# Substitutions in a nanobody modelled against an FeS cluster biogenesis protein

The target was an FeS cluster biogenesis domain-containing protein from Eubacteriales.

Target sequence: MKVTIDPSTVEILRTMMTEQGKDAIRIKHAGPGCGGISVAIIADEQRENDEVVEDQGIKIVADKSISFFFKNAVISHTNGIYGPILKLK

Starting nanobody, numbered sequentially along the chain: QVQLQESGGGLVQPGGSLRLSCAASGFTFSNYYMSWVRQAPGEGREWVSFISFTGGYTYYADSVKGRFTIARDNVKNTLYLLMDSLKSDDTAVYYCAKIESLSDGPEDAYWGQGTQVTVSS

Predicted complex (target, then binder):
């Protein structure tokens, strides 16, 4: 698993972890999506079956059953109708 | 039942100020991101501002940066929008919105009935 964070997205992720009392950012399977799998990016605790990487002082986790999808991925954000939406590129 | 009730709108001259309020009930207010969204006559909805659970992160559309301030009171379950240096382009119905998640999922949010802001000389 190779995951990095767009520098402009780092503060959003740190605030999510701090406000929710979590130690990591999880890439979670969210169901079928256009052109592959859909993911959710959430604050969560590291679990025993996670693959772990770190970028810019932020621990990034995904279950080993799905971590192989993330070979050169970037966590970023874009502006949605209601504010920032986290994306995996 | 989730309820969002906006208030504080009105008629104001250019350069004036208003404070909008959004009273929230039916959910644990402090566990949700909140936003202000506006809709001008004949246009689609435009995102205005966003605030995280405790206010640790706030974010603004370029059109309102430096003029508008989002705030929340998690004891009173109230969201605020402080609007300064108002322009005619700010004329719209303003809605507060309860945000379900920041992830790439359904864009549905719960929003109230809105409050009218009219900036006119």
């Amino acid at each position: 698993m190779k995951v990095t964070i767009d520098p402009s997205t780092v503060e959003i992720l740190r605030t999510m972890m701090t406000e929710q009392g979590k130690d990591a950012i999880r890439i979670k399977h969210a169901g079928p999506g256009c052109g592959g799998i859909s993911v959710a990016i959430i604050a969560d605790e590291q679990r025993e079956n996670d693959e772990v990487v770190e970028d810019q002082g932020i621990k990034i986790v995904a279950d080993k059953s799905i971590s192989f999808f993330f070979k050169n991925a970037v966590i970023s954000h874009t502006n949605g109708i209601y504010g920032p939406i986290l994306k995996l590129k | 039942q989730v309820q969002l009730q906006e208030s504080g709108g009105g008629l104001v001259q250019p350069g004036g100020s208003l404070r909008l309020s959004c009273a929230a009930s039916g959910f644990t207010f402090s566990n949700y991101y909140m936003s202000w969204v506006r809709q001008a006559p004949g246009e689609g909805r435009e995102w205005v501002s966003f605030i995280s659970f405790t206010g640790g992160y706030t974010y603004y559309a370029d059109s309102v940066k430096g003029r508008f301030t989002i705030a929340r009171d998690n004891v009173k379950n109230t969201l605020y929008l402080l609007m300064d240096s108002l322009k005619s382009d700010d004329t719209a119905v303003y809605y507060c919105a309860k945000i379900e998640s920041l992830s790439d999922g359904p864009e549905d949010a719960y929003w109230g009935q809105g409050t009218q802001v009219t900036v006119s000389s």

All structures and changes in binding described here were predicted by computation, not measured in the laboratory.

## The binder loops around target Ile12 and Tyr82

The sequence containing p.Tyr57Phe and p.Ala109Pro was predicted to bind more tightly than the starting nanobody and became the incumbent, the best design so far and the basis for further substitutions. In the binder's CDR2 loop, Tyr57 had rested against target Glu11, Ile12 and Thr15. Phe57 kept only the contacts with Ile12 and Thr15, while binder Tyr59 newly reached target Ile12. In CDR3, Pro109 lay against target Tyr82, as alanine had. Removing the hydroxyl may have suited the nonpolar surface of Ile12, although this design alone could not separate the two substitutions.

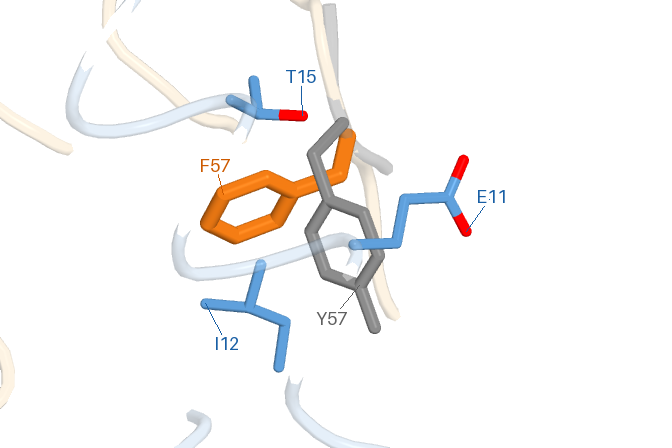
The p.Tyr57Phe substitution, with the old side chain in gray, the new one in orange, and target Glu11, Ile12 and Thr15 in blue. In every panel, a dashed line is a polar contact in that particular model; the text follows the consensus of the predictions, so the two can differ.

The p.Leu102Met substitution in CDR3 enhanced predicted affinity and was carried forward. Binder Leu102 had leaned on target Leu86 and shared a backbone-to-backbone hydrogen bond with it. Methionine preserved both interactions and also reached target Ile12 and Pro84. Elsewhere, binder Tyr59 gained contact with target His77, while binder Ile99 drew back from target Tyr82. The longer, more flexible side chain probably filled this hydrophobic patch more fully than branched leucine.

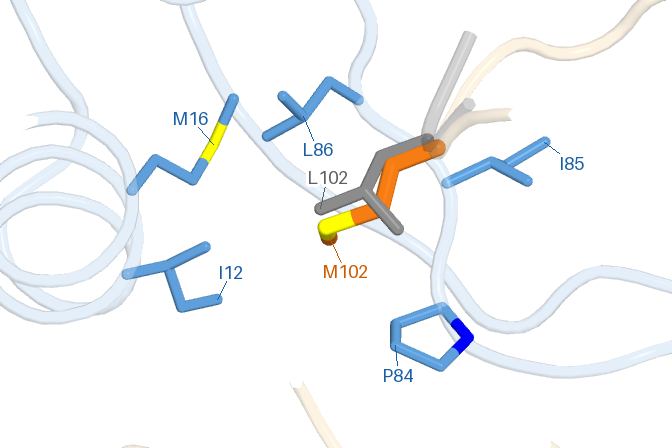
The p.Leu102Met substitution beside target Ile12, Met16, Pro84, Ile85 and Leu86.

## Target Glu19 and the surface around target Ile85

The reading of the prediction for p.Ser52Ile with p.Ile99Val was a probable large loss in affinity, and the incumbent stood. Ser52 in CDR2 had hydrogen-bonded to target Glu19, whereas Ile99 in CDR3 had only grazed target Tyr82. The variant could not be placed reliably on the target, so its contacts were unknown. Setting a bulky hydrocarbon where a small hydroxyl had met a carboxylate was a plausible cause, but the valine may have contributed.

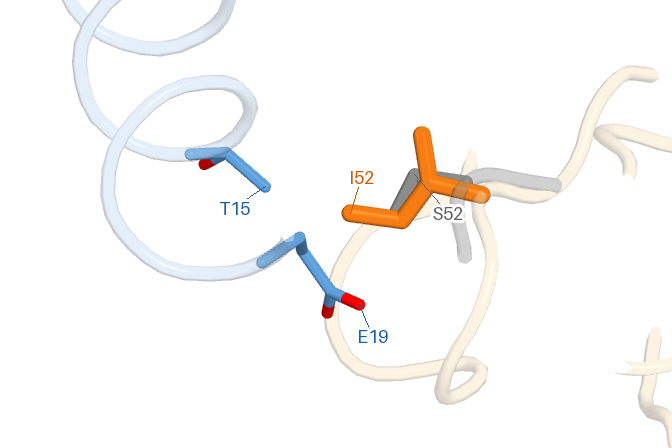
The p.Ser52Ile substitution with target Thr15 and Glu19.

The binder with p.Asp104Phe and p.Pro109Ile, both in CDR3, was a weaker predicted hit than the incumbent and was set aside. Asp104 had contacted target Ile85 and formed a salt bridge with target Lys87, whereas phenylalanine merely brushed target Ser38, Val39 and Ile85. Ile109 still met target Tyr82, but binder Asp108 lost its hydrogen bond to that residue, and binder Tyr59 parted from target His77. Binder Ser103 gained contact with target Ala40 and a hydrogen bond to the backbone of target Ile41, apparently too little to compensate.

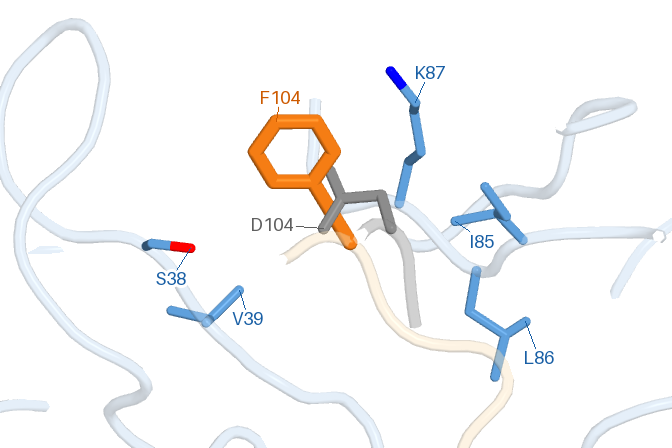
The p.Asp104Phe substitution with target Ser38, Val39, Ile85, Leu86 and Lys87.

Against the target, the form with p.Tyr33Arg and p.Ser52Gly was predicted to perform far worse than the incumbent. Arg33 in CDR1 kept the tyrosine's hydrogen bond to target Gln20 and added a salt bridge to target Glu19. Glycine, however, could not reproduce the serine's hydrogen bond to Glu19, and binder Thr54 lost its own hydrogen bonds to that residue. Although neither substitution was isolated, the result suggested that a complementary charge could not replace well-placed neutral donors.

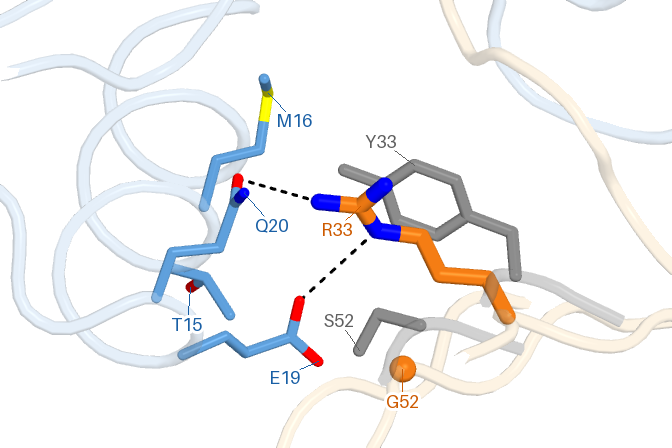
The p.Tyr33Arg and p.Ser52Gly substitutions with target Thr15, Met16, Glu19 and Gln20.

Computed binding for p.Thr54Arg with p.Ser103Leu was essentially unaltered, and neither substitution was retained. In CDR2, Arg54 still lay against target Glu19 and hydrogen-bonded to it through the backbone, but the threonine's side-chain bond was gone. In CDR3, Ser103 had scarcely reached target Ile85, whereas leucine settled against target Ala40. Binder Met102 also gained contact with Ile85. Either both changes were tolerated, or a gain at one site offset a loss at the other.

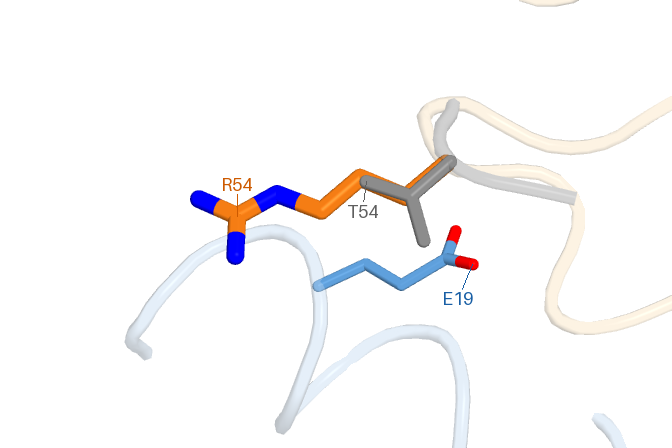
The p.Thr54Arg substitution beside target Glu19.

## Binder position 57 and the target helix

The sequence containing p.Phe57Tyr and p.Ser103Thr was predicted to bind more loosely than the incumbent. The restored tyrosine added target Glu11 to the ring's contacts with Ile12 and Thr15, and Thr103 exchanged a marginal contact with target Ile85 for packing against target Ala40. Binder Met102 reached target Met16, but binder Tyr33 lost its hydrogen bond to target Gln20, and binder Tyr59 left target Ile12.

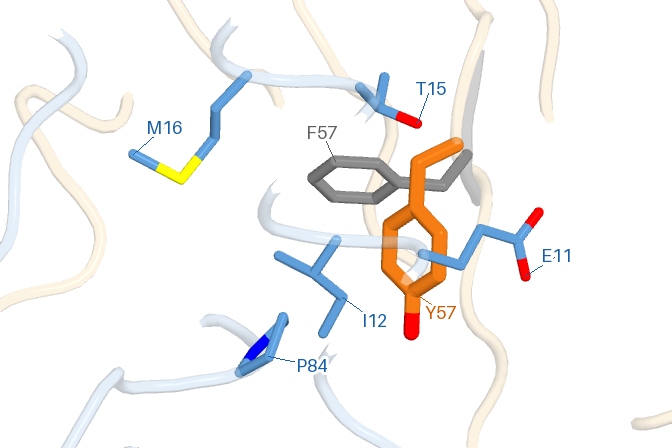
The p.Phe57Tyr substitution with target Glu11, Ile12, Thr15, Met16 and Pro84.

Paired with p.Pro109Lys, the p.Phe57Tyr substitution reduced modelled affinity. Both new side chains kept their predecessors' partners: target Ile12 and Thr15 for Tyr57, and target Tyr82 for Lys109. Binder Tyr59 again left Ile12, and its hydrogen bond moved from target His77 to target Asn79. Binder Asp108 lost its bond to Tyr82, while binder Trp47 and Ile99 gained contacts with target Ile81 and Tyr82, respectively. The lysine's share of the outcome could not be determined.

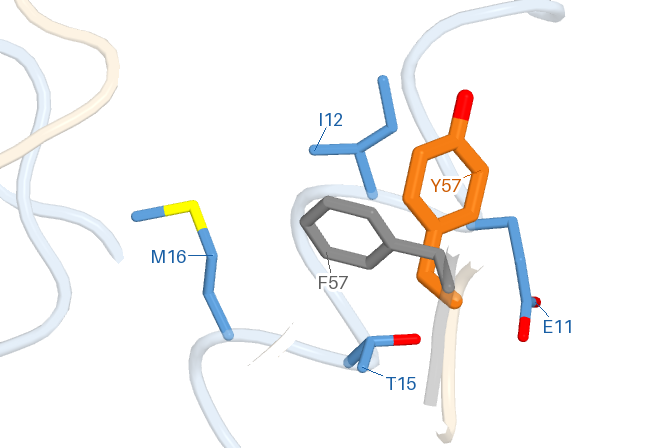
The p.Phe57Tyr substitution beside target Glu11, Ile12, Thr15 and Met16.

For p.Phe57Tyr alone, the prediction read as a probable loss in affinity, so phenylalanine stayed. Tyrosine touched target Glu11 as well as Ile12 and Thr15. Binder Met102 gained contact with target Met16 and binder Ser103 bonded to the backbone of target Ile41, but binder Phe50 left target Gly83 and binder Tyr59 left Ile12. This design isolated the hydroxyl as unfavorable. Every design with Tyr57 lacked the contact between Tyr59 and Ile12, suggesting that the hydroxyl disturbed how the neighboring rings shared that surface.

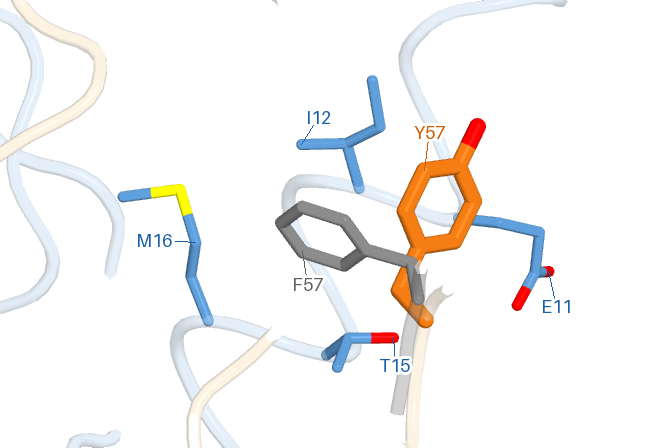
Target Glu11, Ile12, Thr15 and Met16 around the p.Phe57Tyr substitution.

## The CDR2 turn at target Glu19

The binder with p.Gly55Tyr was a far weaker predicted hit than the incumbent. Glycine and tyrosine alike only skimmed target Glu19. Binder Thr54 no longer packed against Glu19 and binder Asp108 lost its hydrogen bond to target Tyr82, although binder Trp47, Ile99 and Met102 gained contacts. These shifts did not readily explain so large an effect. The turn may have required a backbone conformation that glycine adopts more easily than other residues.

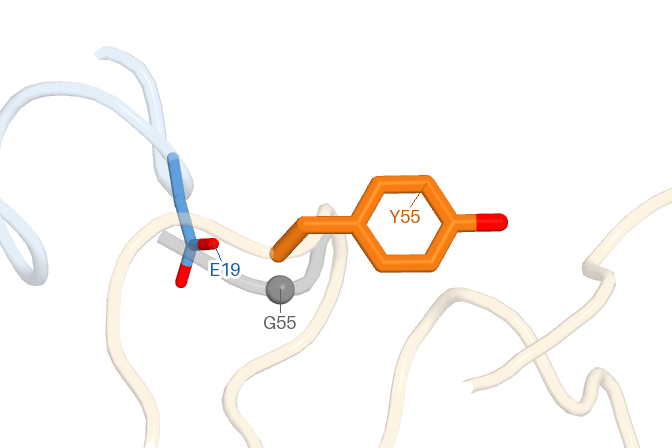
The p.Gly55Tyr substitution with target Glu19.

Against the target, the p.Phe53Val form performed far worse than the incumbent in the prediction. Binder Phe53 had spanned target Glu19 and Gln20 while its backbone hydrogen-bonded to Glu19. Valine retained only the packing against Glu19. Binder Tyr59 also left target Ile12, although binder Met102 reached target Met16. The short, β-branched side chain probably covered less of the helix and may have displaced the loop backbone.

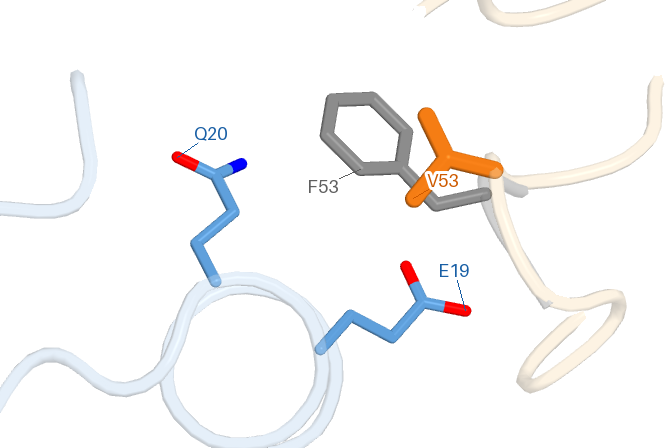
The p.Phe53Val substitution beside target Glu19 and Gln20.

## The binder surface facing target Tyr82, Pro84 and Ile12

Computed binding for p.Ser35Met in CDR1 was weaker than for the incumbent. Serine had hydrogen-bonded to the backbone of target Tyr82, whereas methionine simply rested against that residue. Binder Phe50 lost contact with target Gly83, and binder Tyr59 lost both its contact with target Ile12 and its hydrogen bond to target His77. Besides removing a polar anchor, the larger side chain may have nudged the neighboring surfaces apart.

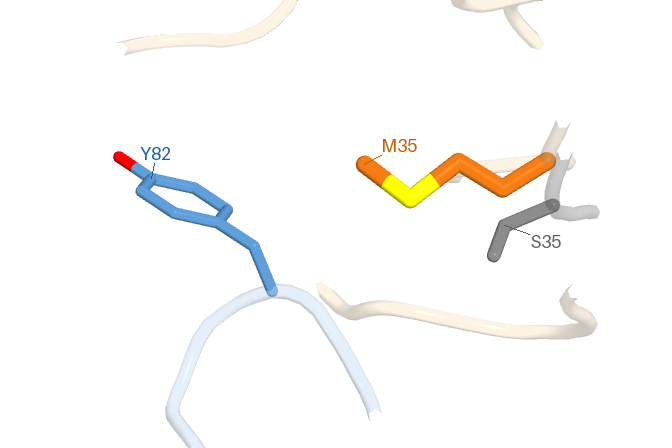
The p.Ser35Met substitution with target Tyr82.

The sequence containing p.Phe57Val was modelled as binding more loosely than the incumbent. Phenylalanine had covered target Ile12 and Thr15, but valine reached only Thr15, and binder Tyr59 separated from target His77. New contacts from binder Met102 to target Met16 and from binder Ser103 to target Ala40 apparently did not compensate. Together with the tyrosine results, this implied that position 57 benefited from both the reach of a ring and a nonpolar tip.

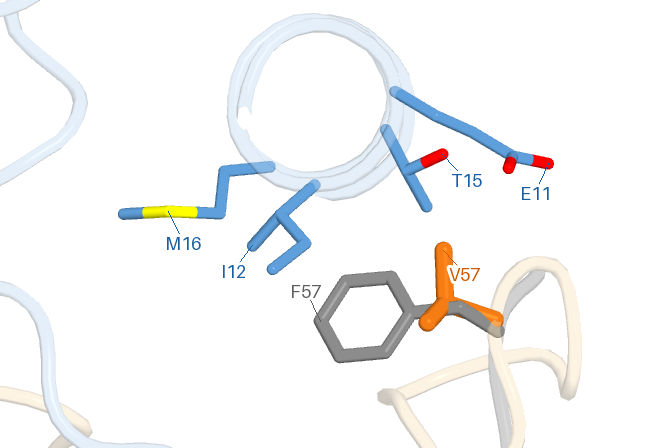
The p.Phe57Val substitution with target Glu11, Ile12, Thr15 and Met16.

The p.Tyr59Phe substitution in CDR2 enhanced predicted affinity, and this design became the incumbent. Phenylalanine kept the tyrosine's packing against target Ile12, His77 and Pro84 while giving up the hydrogen bond to His77. The contacts alone did not explain the gain. Possibly that bond had not repaid the cost of removing water from a hydroxyl in largely nonpolar surroundings.

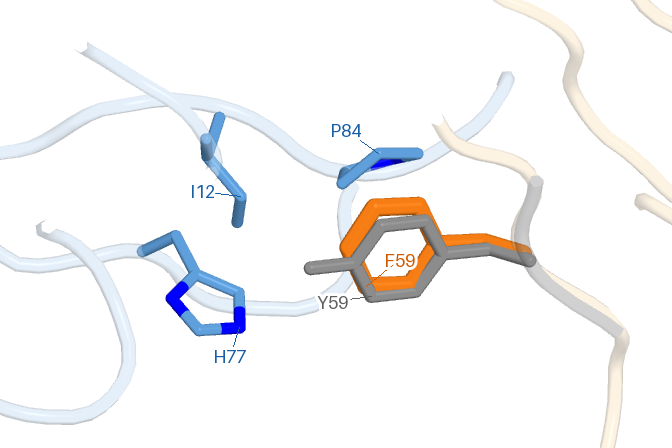
The p.Tyr59Phe substitution beside target Ile12, His77 and Pro84.

The prediction for p.Tyr33Ser with p.Phe50Trp pointed to a probable large loss in affinity relative to the new incumbent. Binder Tyr33 had hydrogen-bonded to target Gln20, and Phe50 in CDR2 had lain across target Gly83 and Pro84. No dependable arrangement of the complex emerged. Serine may have been too short to reach Gln20, or tryptophan too large to fit so near the target backbone.

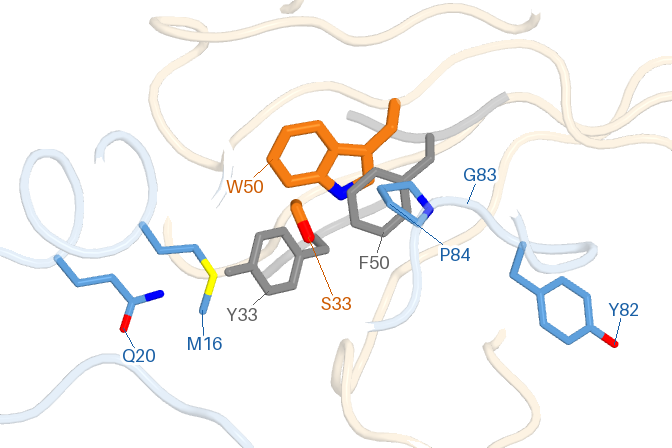
The p.Phe50Trp and p.Tyr33Ser substitutions with target Met16, Gln20, Tyr82, Gly83 and Pro84.

The binder with p.Phe50Leu and p.Thr54Ser was a far weaker predicted hit than the incumbent. Its position on the target was too uncertain for contacts to be assigned. Leucine removed the flat ring that had covered target Gly83 and Pro84, while serine kept a hydroxyl but lacked the methyl group of the threonine beside target Glu19. Because an earlier design had tolerated arginine at binder position 54, the leucine seemed the likelier cause, though it was never tested alone.

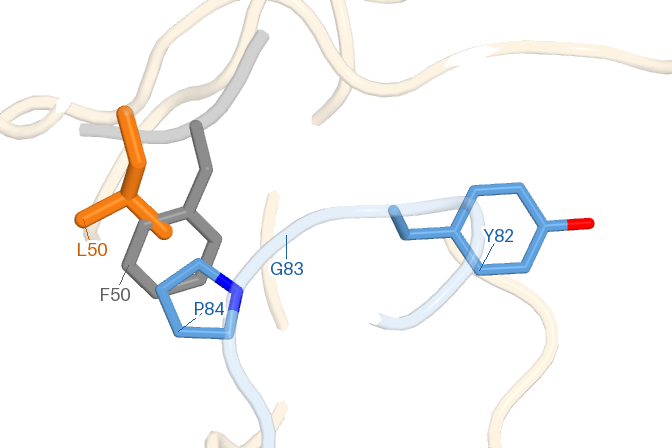
The p.Phe50Leu substitution with target Tyr82, Gly83 and Pro84.

## The interface as a whole

The best design carried p.Tyr57Phe, p.Tyr59Phe, p.Leu102Met and p.Ala109Pro. It was predicted to bind far better than the starting nanobody, and its interface was modelled with confidence.

Final sequence: QVQLQESGGGLVQPGGSLRLSCAASGFTFSNYYMSWVRQAPGEGREWVSFISFTGGFTFYADSVKGRFTIARDNVKNTLYLLMDSLKSDDTAVYYCAKIESMSDGPEDPYWGQGTQVTVSS

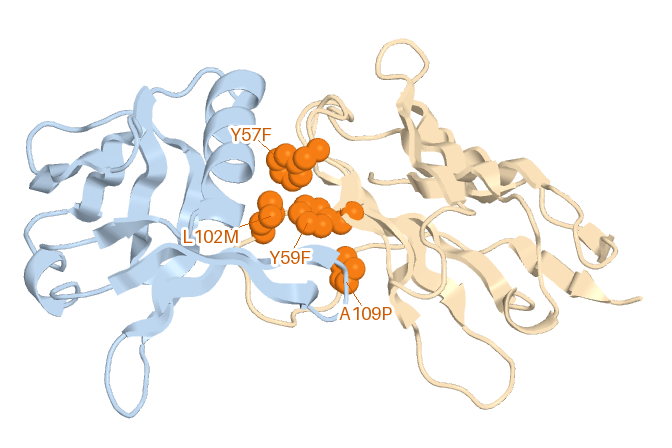
The whole final complex, with the target in pale blue, the binder in pale orange, and side chains that differ from the start as orange spheres.

The predictions favored nonpolar side chains with enough reach to cover target Ile12 and its surroundings: phenylalanine at binder positions 57 and 59, and methionine at 102, whose backbone also paired with target Leu86. Each preference was supported by a single substitution. Around target Glu19 and Gln20, they favored a binder with Tyr33 as a long hydrogen-bonding partner, a small hydroxyl at 52, an aromatic ring at 53 and glycine at 55, together with backbone hydrogen bonds from positions 53, 54 and 56.

Target Tyr82, Gly83 and Pro84 were held by the binder's Trp47, Phe50, Pro109 and Trp111 rings and by hydrogen bonds from binder Ser35 and Asp108, although the proline's own benefit remained unresolved. In the binder, the predictions argued against ring hydroxyls at 57 and 59, valine at 53 or 57, and bulk at 35 or 55. On the less direct evidence of paired substitutions, they also favored leaving Tyr33, Phe50, Ser52 and Asp104 in place.